The surface covered by the binder, a nanobody, was a patch of loops with adjoining helix and strand on a pyridoxamine 5'-phosphate oxidase family protein from Myxococcota. All structures and effects on binding were computed, not measured.

Target sequence: MTDAERSRAIVTRARAATLSTVARDPAGYPYGSLVAVASDAAGRPLLLLSRLAEHTQNLAERSDASLLFAEELVAGAPLLSGGRVTLLGPCRLVPERERAGARATFLAAHADATYVDFPDFAFYRLEPIAARFVGGFGRMSWVSADEYLA

Starting binder: QVQLVESGGGLVQAGGSLRLSCAASGRTFKGYIFGWFRQAPGKEREIVGAISWSSGSTYYADSVRGRVTISRDYAQNTVYLQMNSLKPEDTAVYYCAALSEDGVAGYRYPSGYDYWGQGTQVTVSS

Predicted structure:
Amino acid sequence: MTDAERSRAIVTRARAATLSTVARDPAGYPYGSLVAVASDAAGRPLLLLSRLAEHTQNLAERSDASLLFAEELVAGAPLLSGGRVTLLGPCRLVPERERAGARATFLAAHADATYVDFPDFAFYRLEPIAARFVGGFGRMSWVSADEYLA
Amino acid sequence: QVQLVESGGGLVQAGGSLRLSCAASGRTFKGYIFGWFRQAPGKEREIVGAISWSSGSTYYADSVRGRVTISRDYAQNTVYLQMNSLKPEDTAVYYCAALSEDGVAGYRYPSGYDYWGQGTQVTVSS
Repeated sequence: MTDAERSRAIVTRARAATLSTVARDPAGYPYGSLVAVASDAAGRPLLLLSRLAEHTQNLAERSDASLLFAEELVAGAPLLSGGRVTLLGPCRLVPERERAGARATFLAAHADATYVDFPDFAFYRLEPIAARFVGGFGRMSWVSADEYLA
Repeated sequence: QVQLVESGGGLVQAGGSLRLSCAASGRTFKGYIFGWFRQAPGKEREIVGAISWSSGSTYYADSVRGRVTISRDYAQNTVYLQMNSLKPEDTAVYYCAALSEDGVAGYRYPSGYDYWGQGTQVTVSS
């Protein structure tokens, strides 16, 4: 597998990730939060976020974001030996015309998301502009958006 | 120790207005959501609305939409529920509650909340 293919596999298997947004208060700090995630057919992460949450308000002001995906470690493995991917890019509201598809994709990964139709929740998608792959054991690379999405 | 104390309840005529207060103490509430709930006699506790402490973003239940406003005052560490055009069916005990936004998926349900006030009675006469 190429590093791009391995990155895609890590992301598409994940059900959760760490979302980093730019805080509004204190201004400019990276703000980390755990989010449920699904992937569309192109491997772009799909999120379901409430307007009541801090990260959603951060994204409304500045869409620049990252998502960190980490593979589960086997018991006893060194802490930093697992594969992981950071996707960087704008994270934006999914257009209304795409909402039905986003809903189906998210529910396929999260069948128990009873809040999916609550009016304060909306779908967001991160558009990758770069990926950082770390495969463990000193293997790492930058993966372009074109390679990741291919 | 965290305390939420509601006040401002009382008897009011139909069509009237009332403002409830929820004074919060015992911790910082950055990253919290405050919910207003109500419980009429013989009914389950139901959400009236919610506000994010930090952002001021709100949610209102359909049964009260257009008639209530939730706001907060950082200096007083207080959340308010302004109710207008009150009806006899608004008669209930009103509760303030708070939950960490980590549990935001559950904000519409009483079981999702970490802290509760003791409630204040609102009675709307016809």

Residues were numbered sequentially along each chain, not by an antibody convention. The binder's CDR1 met target D25 and L52, its CDR2 lay against R51, L52 and Q57, and its CDR3 reached L52 to E54, Y115, F118 and D120. Each design mutated the best binder so far, called the reference, and was compared with it.

## Design 1: S57→Q

S57→Q, in CDR2, likely made the binder tighter than the starting reference. The serine had hydrogen bonded to target Q57 and the backbone of target R51. Glutamine gave up those bonds and packed against target R51, L52 and Q57, suggesting that its longer reach was worth more here. This design became the reference.

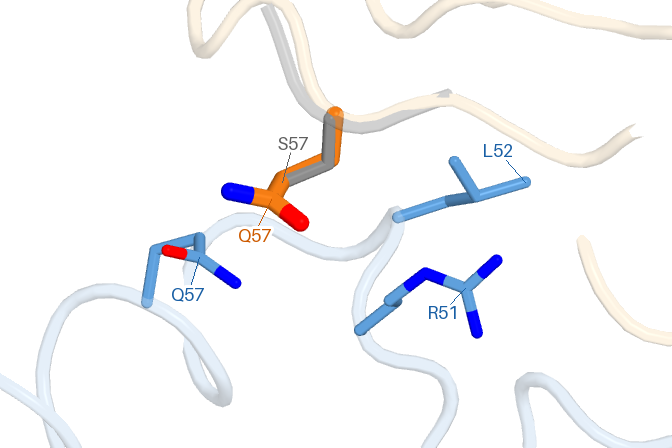
S57→Q is shown beside target R51, L52 and Q57, with the old side chain gray, the new one orange and target residues blue. Each close-up shows one of several predicted models, with close polar atoms joined by dashes; only those that persist from model to model count as bonds in the text.

## Design 2: G103→S

G103→S, in CDR3, was likely a large setback, and was discarded. The glycine had made no steady target contact, yet with serine the binder could not be placed reliably. Contacts did not explain this, although glycine may have allowed a loop conformation that serine disfavors.

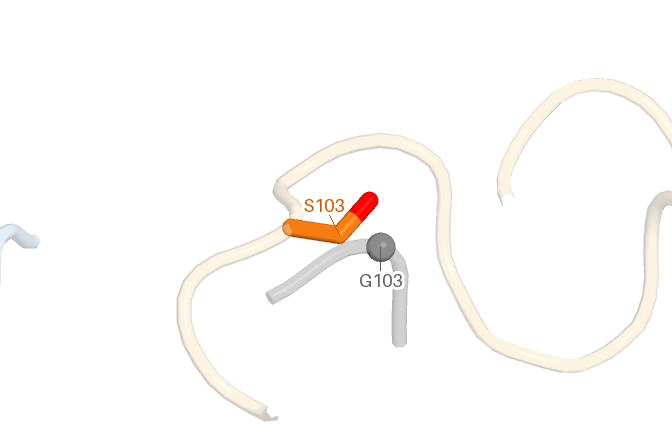
G103→S is shown, with no target residue close enough to draw.

## Design 3: S52→M, A105→M and R108→K

Taken together, S52→M in CDR2 and A105→M and R108→K in CDR3 were predicted to hurt binding severely. In the reference, binder S52 lay against target L52, A105 against target Y115, and R108 against target F118 while forming a salt bridge with target D120. The variant had no dependable binding geometry. Methionine may have crowded a small site, or lysine may have replaced arginine poorly, but the effects were inseparable. None was kept.

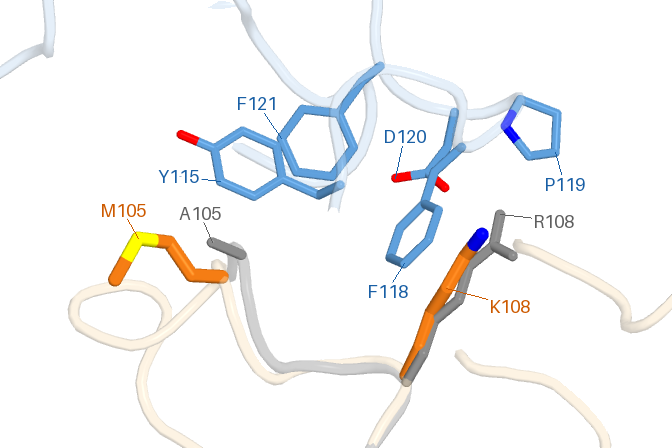
A105→M and R108→K are laid onto the reference pose near target Y115, F118, D120 and F121.

## Design 4: Y59→F

Following Y59→F, in CDR2, the binder was expected to bind about as tightly as the reference, which was retained. Tyrosine had only grazed target R51, P119 and D120, and phenylalanine still brushed R51 and D120. The hydroxyl apparently contributed little.

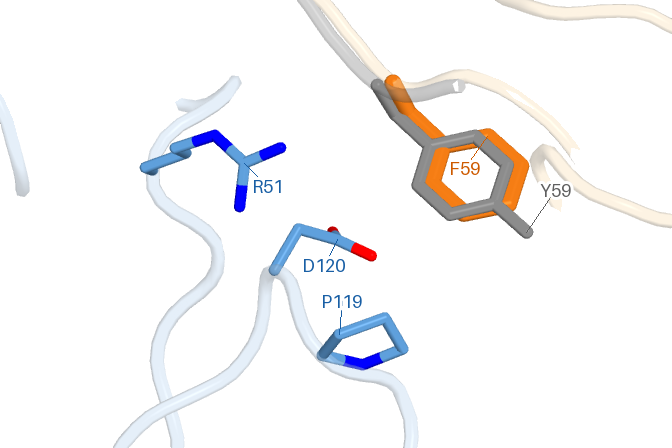
Y59→F is shown near target R51, P119 and D120.

## Design 5: Y59→G

Set against the reference, the Y59→G variant was indistinguishable in predicted binding. Glycine kept only glancing contact with target R51 and L52, and binder Y109 ceased to pack on target F118. Neither the ring nor that packing seemed essential in this background. The reference stood.

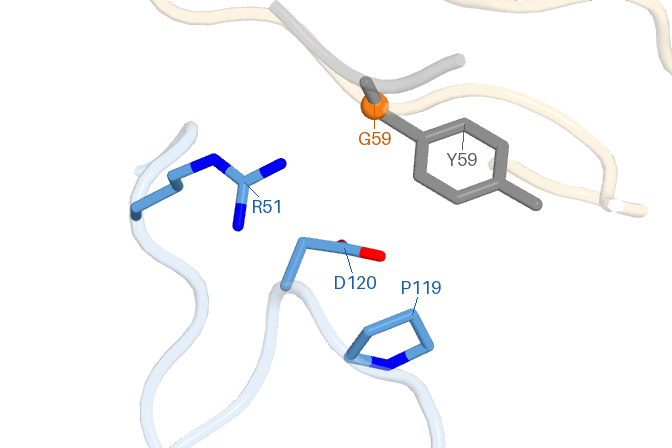
Y59→G is shown near target R51, P119 and D120.

## Design 6: Y59→F, E101→D and A105→E

Y59→F, combined with E101→D and A105→E in CDR3, likely made the binder tighter. F59 now packed on target L52 and D120. D101 kept the hydrogen bond to the backbone of target E54 but lost glutamate's packing on target A53 and E54; the shorter acid may have eased repulsion from E54. E105 extended alanine's contact with target Y115 to include F121, plausibly through its longer aliphatic stem.

Elsewhere, binder K30 gained packing on target D25, and binder Y107 packed against and hydrogen bonded to target S50. Binder S52, V104 and Y109 lost their packing on target L52, S50 and F118, respectively. No single mutation could be credited, and all three entered the reference.

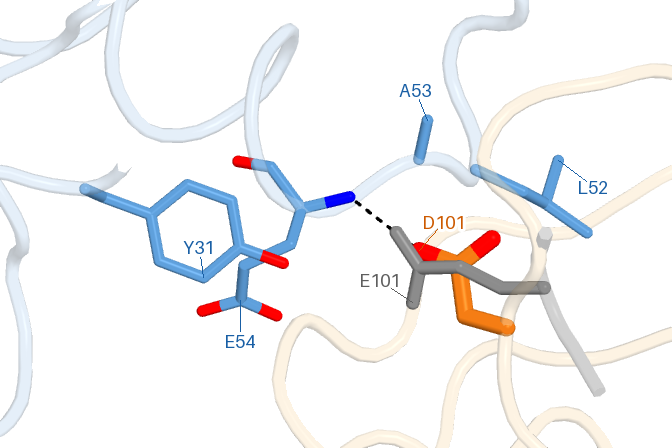
E101→D is shown beside target L52, A53 and E54.

## Design 7: I51→W, E105→D and Y107→N

I51→W in CDR2, with E105→D and Y107→N in CDR3, was likely a major setback. Binder I51 had scarcely reached target L52, whereas E105 had rested on target Y115 and F121, and Y107 on target S50, L52 and D120. No reliable complex emerged. Either the bulky tryptophan or the shorter polar side chains could have been responsible, and the set was dropped.

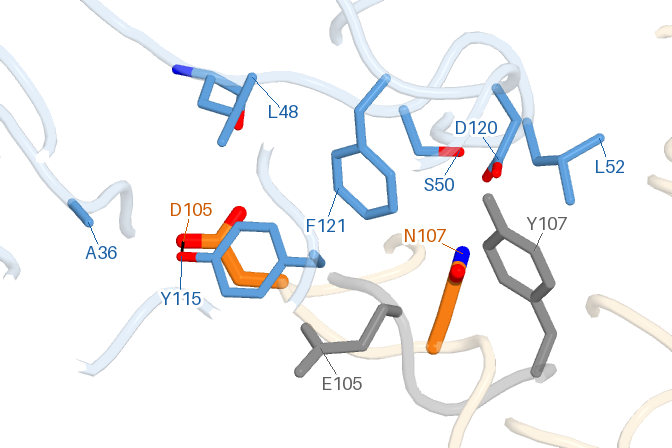
Y107→N and E105→D are shown among target S50, L52, Y115, D120 and F121.

## Design 8: S100→A

As for S100→A, in CDR3, it left predicted binding essentially unchanged. Neither residue touched the target consistently, although neighboring binder D101 gained packing on target A53. The hydroxyl seemed dispensable in this background, but the mutation was not adopted.

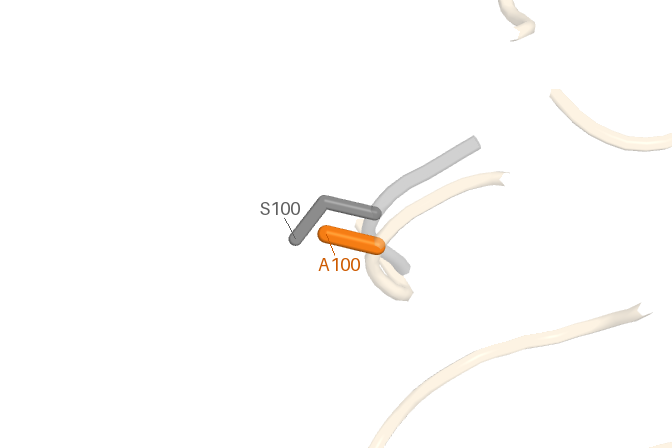
S100→A is shown, with no target residue within drawing range.

## Design 9: I33→G

After I33→G, in CDR1, the binder was expected to bind far less tightly. Isoleucine had packed on target L52, a natural hydrophobic partner, and without it the binder's placement became uncertain. The loss of that packing, perhaps compounded by glycine's flexibility, was a plausible cause. I33 was retained.

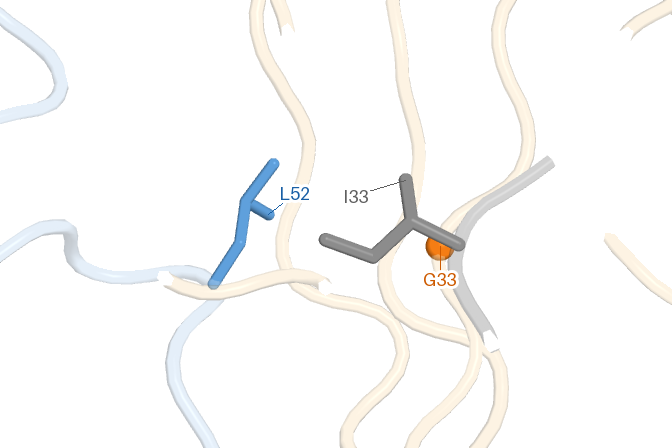
I33→G is shown next to target L52.

## Design 10: F59→N

Compared with the reference, the F59→N variant was far inferior in modelled binding, and was rejected. Asparagine hydrogen bonded to target R51 and D120 and still packed on D120, but lost the ring's contact with target L52. Binder Q57 also lost its packing on L52, and binder Y107 its hold on target S50. Since glycine had been tolerated in an earlier background, the penalty may have reflected these wider rearrangements more than a need for a ring.

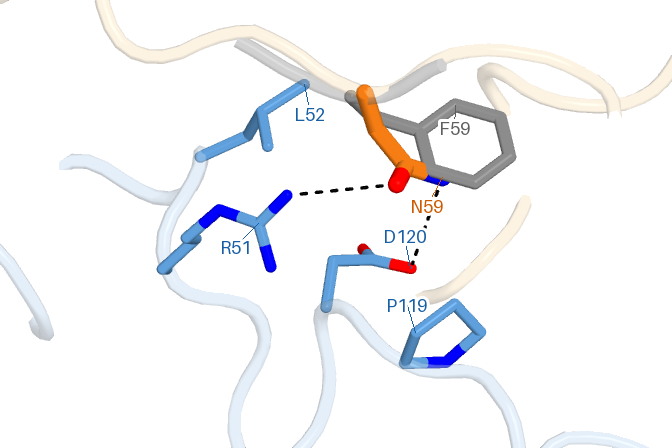
F59→N is shown among target R51, L52, P119 and D120.

## Design 11: Y107→M

Y107→M, in CDR3, likely yielded a tighter binder. Tyrosine had packed on target S50, L52 and D120 and hydrogen bonded to S50 and D120, whereas methionine only skimmed L52 and D120. Binder F59 also lost its packing on those two residues. However, binder S52 returned to target L52, and binder V104 settled on target S50 and F121. The slimmer, flexible side chain may have let these residues seat better. This design became the reference.

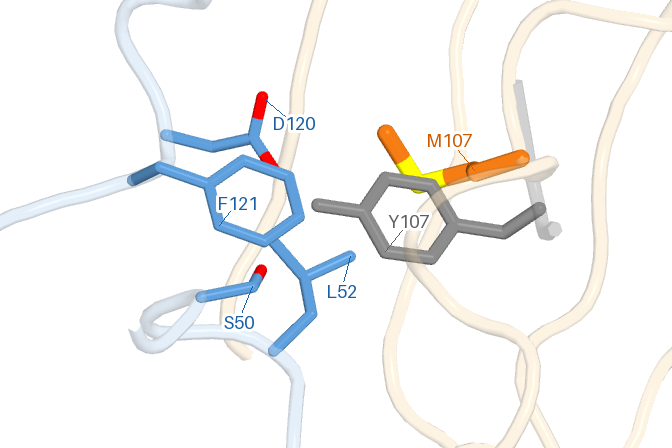
Y107→M is shown among target S50, L52, D120 and F121.

## Design 12: G103→S

G103→S, now alongside M107, was likely a setback, though a smaller one than before. Neither residue contacted the target steadily, and binder F59 gained packing on target P119. The contacts again offered no explanation, leaving loop conformation as a possible cause. Glycine stayed.

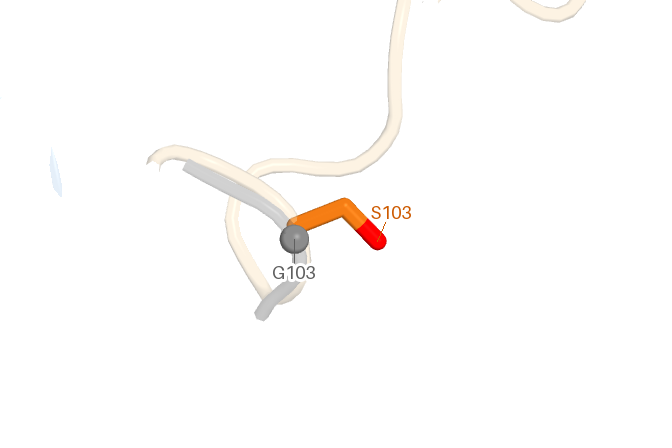
G103→S is shown, with no target residue near enough to appear.

## Design 13: G31→R, I51→Y and E105→L

The combination of G31→R in CDR1, I51→Y and E105→L was predicted to harm binding greatly. Binder G31 had lacked steady contacts and I51 had only grazed target L52, while E105 had packed on target Y115 and F121. The variant could not be positioned with confidence. Leucine could in principle suit those aromatic rings, but added bulk at the other two sites may have disturbed the loops. The cause remained unresolved, and none was kept.

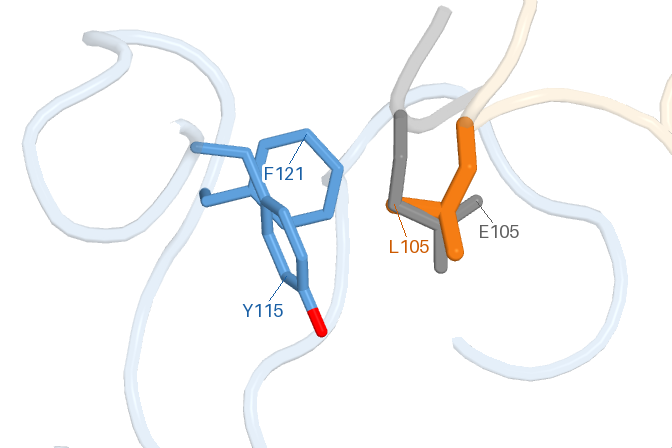
E105→L is shown beside target Y115 and F121.

## Design 14: D101→V

With D101→V, the binder was expected to hold the target much less tightly. Valine preserved aspartate's packing on target A53 and removed the like charge near target E54, but could not hydrogen bond to the E54 backbone. Binder S52 also lost its packing on target L52. The hydrogen bond, which both glutamate and aspartate had made, apparently outweighed the repulsion. D101 was retained.

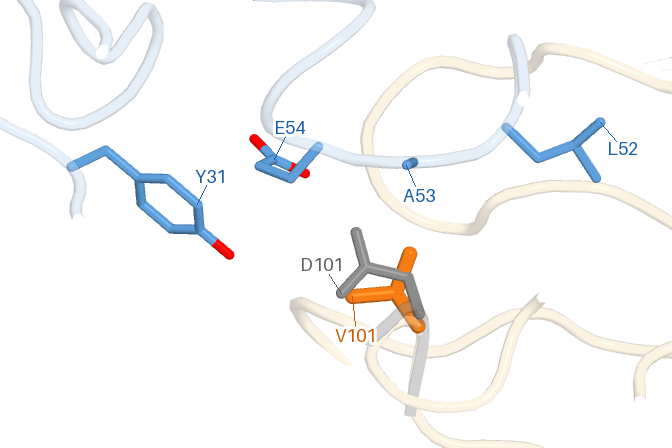
D101→V is shown beside target L52, A53 and E54.

## Design 15: S100→A

Set against the M107 reference, the S100→A variant was far inferior in predicted binding, and was not kept. Neither residue made steady target contact, so the interface did not explain the result. Its earlier neutrality suggested dependence on the rest of CDR3, or uncertainty in the prediction.

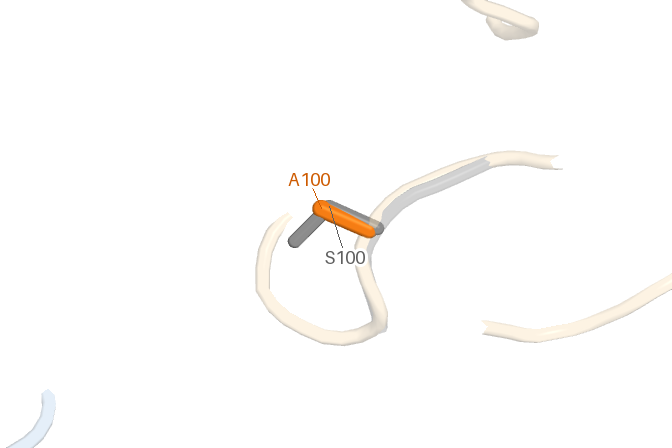
S100→A is shown, with no target residue close enough to include.

## What the predictions favored

The best binder was design 11, carrying S57→Q, Y59→F, E101→D, A105→E and Y107→M. Its interface was modelled with confidence, and its predicted binding was far better than that of the starting nanobody.

Final binder: QVQLVESGGGLVQAGGSLRLSCAASGRTFKGYIFGWFRQAPGKEREIVGAISWSSGQTFYADSVRGRVTISRDYAQNTVYLQMNSLKPEDTAVYYCAALSDDGVEGMRYPSGYDYWGQGTQVTVSS

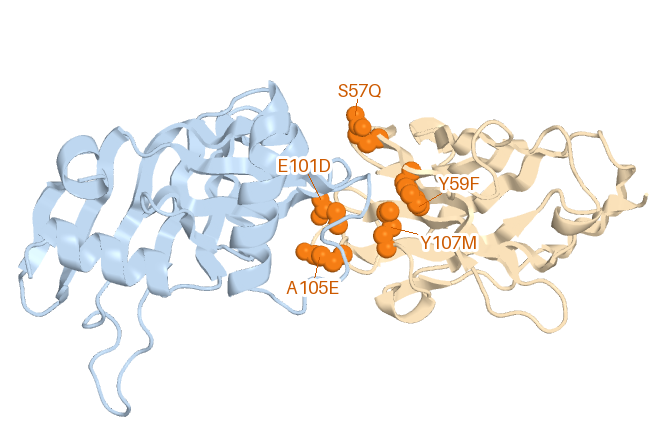
The final complex is shown with the target pale blue, the binder pale orange and the side chains that differ from the start as orange spheres.

The predictions favored a binder that surrounded target L52 with hydrophobic I33, small S52 and the longer Q57, and offered the backbone of target E54 a hydrogen-bond acceptor at position 101. Binder V104 and E105 together covered target S50, Y115 and F121, and methionine was preferred to tyrosine at 107. Basic K30 and R108 paired with target D25 and D120, with R108 also lying on target F118, although neither was tested alone.

The predictions disfavored stripping the side chain from binder position 33, placing asparagine at 59 or valine at 101, and replacing G103 or, alongside M107, S100 in the ways tried. Large aromatics at 51 remained suspect, having been tested only in combinations. Additional hydrogen bonds did not by themselves improve predicted binding, and packing around target L52 appeared the more useful guide.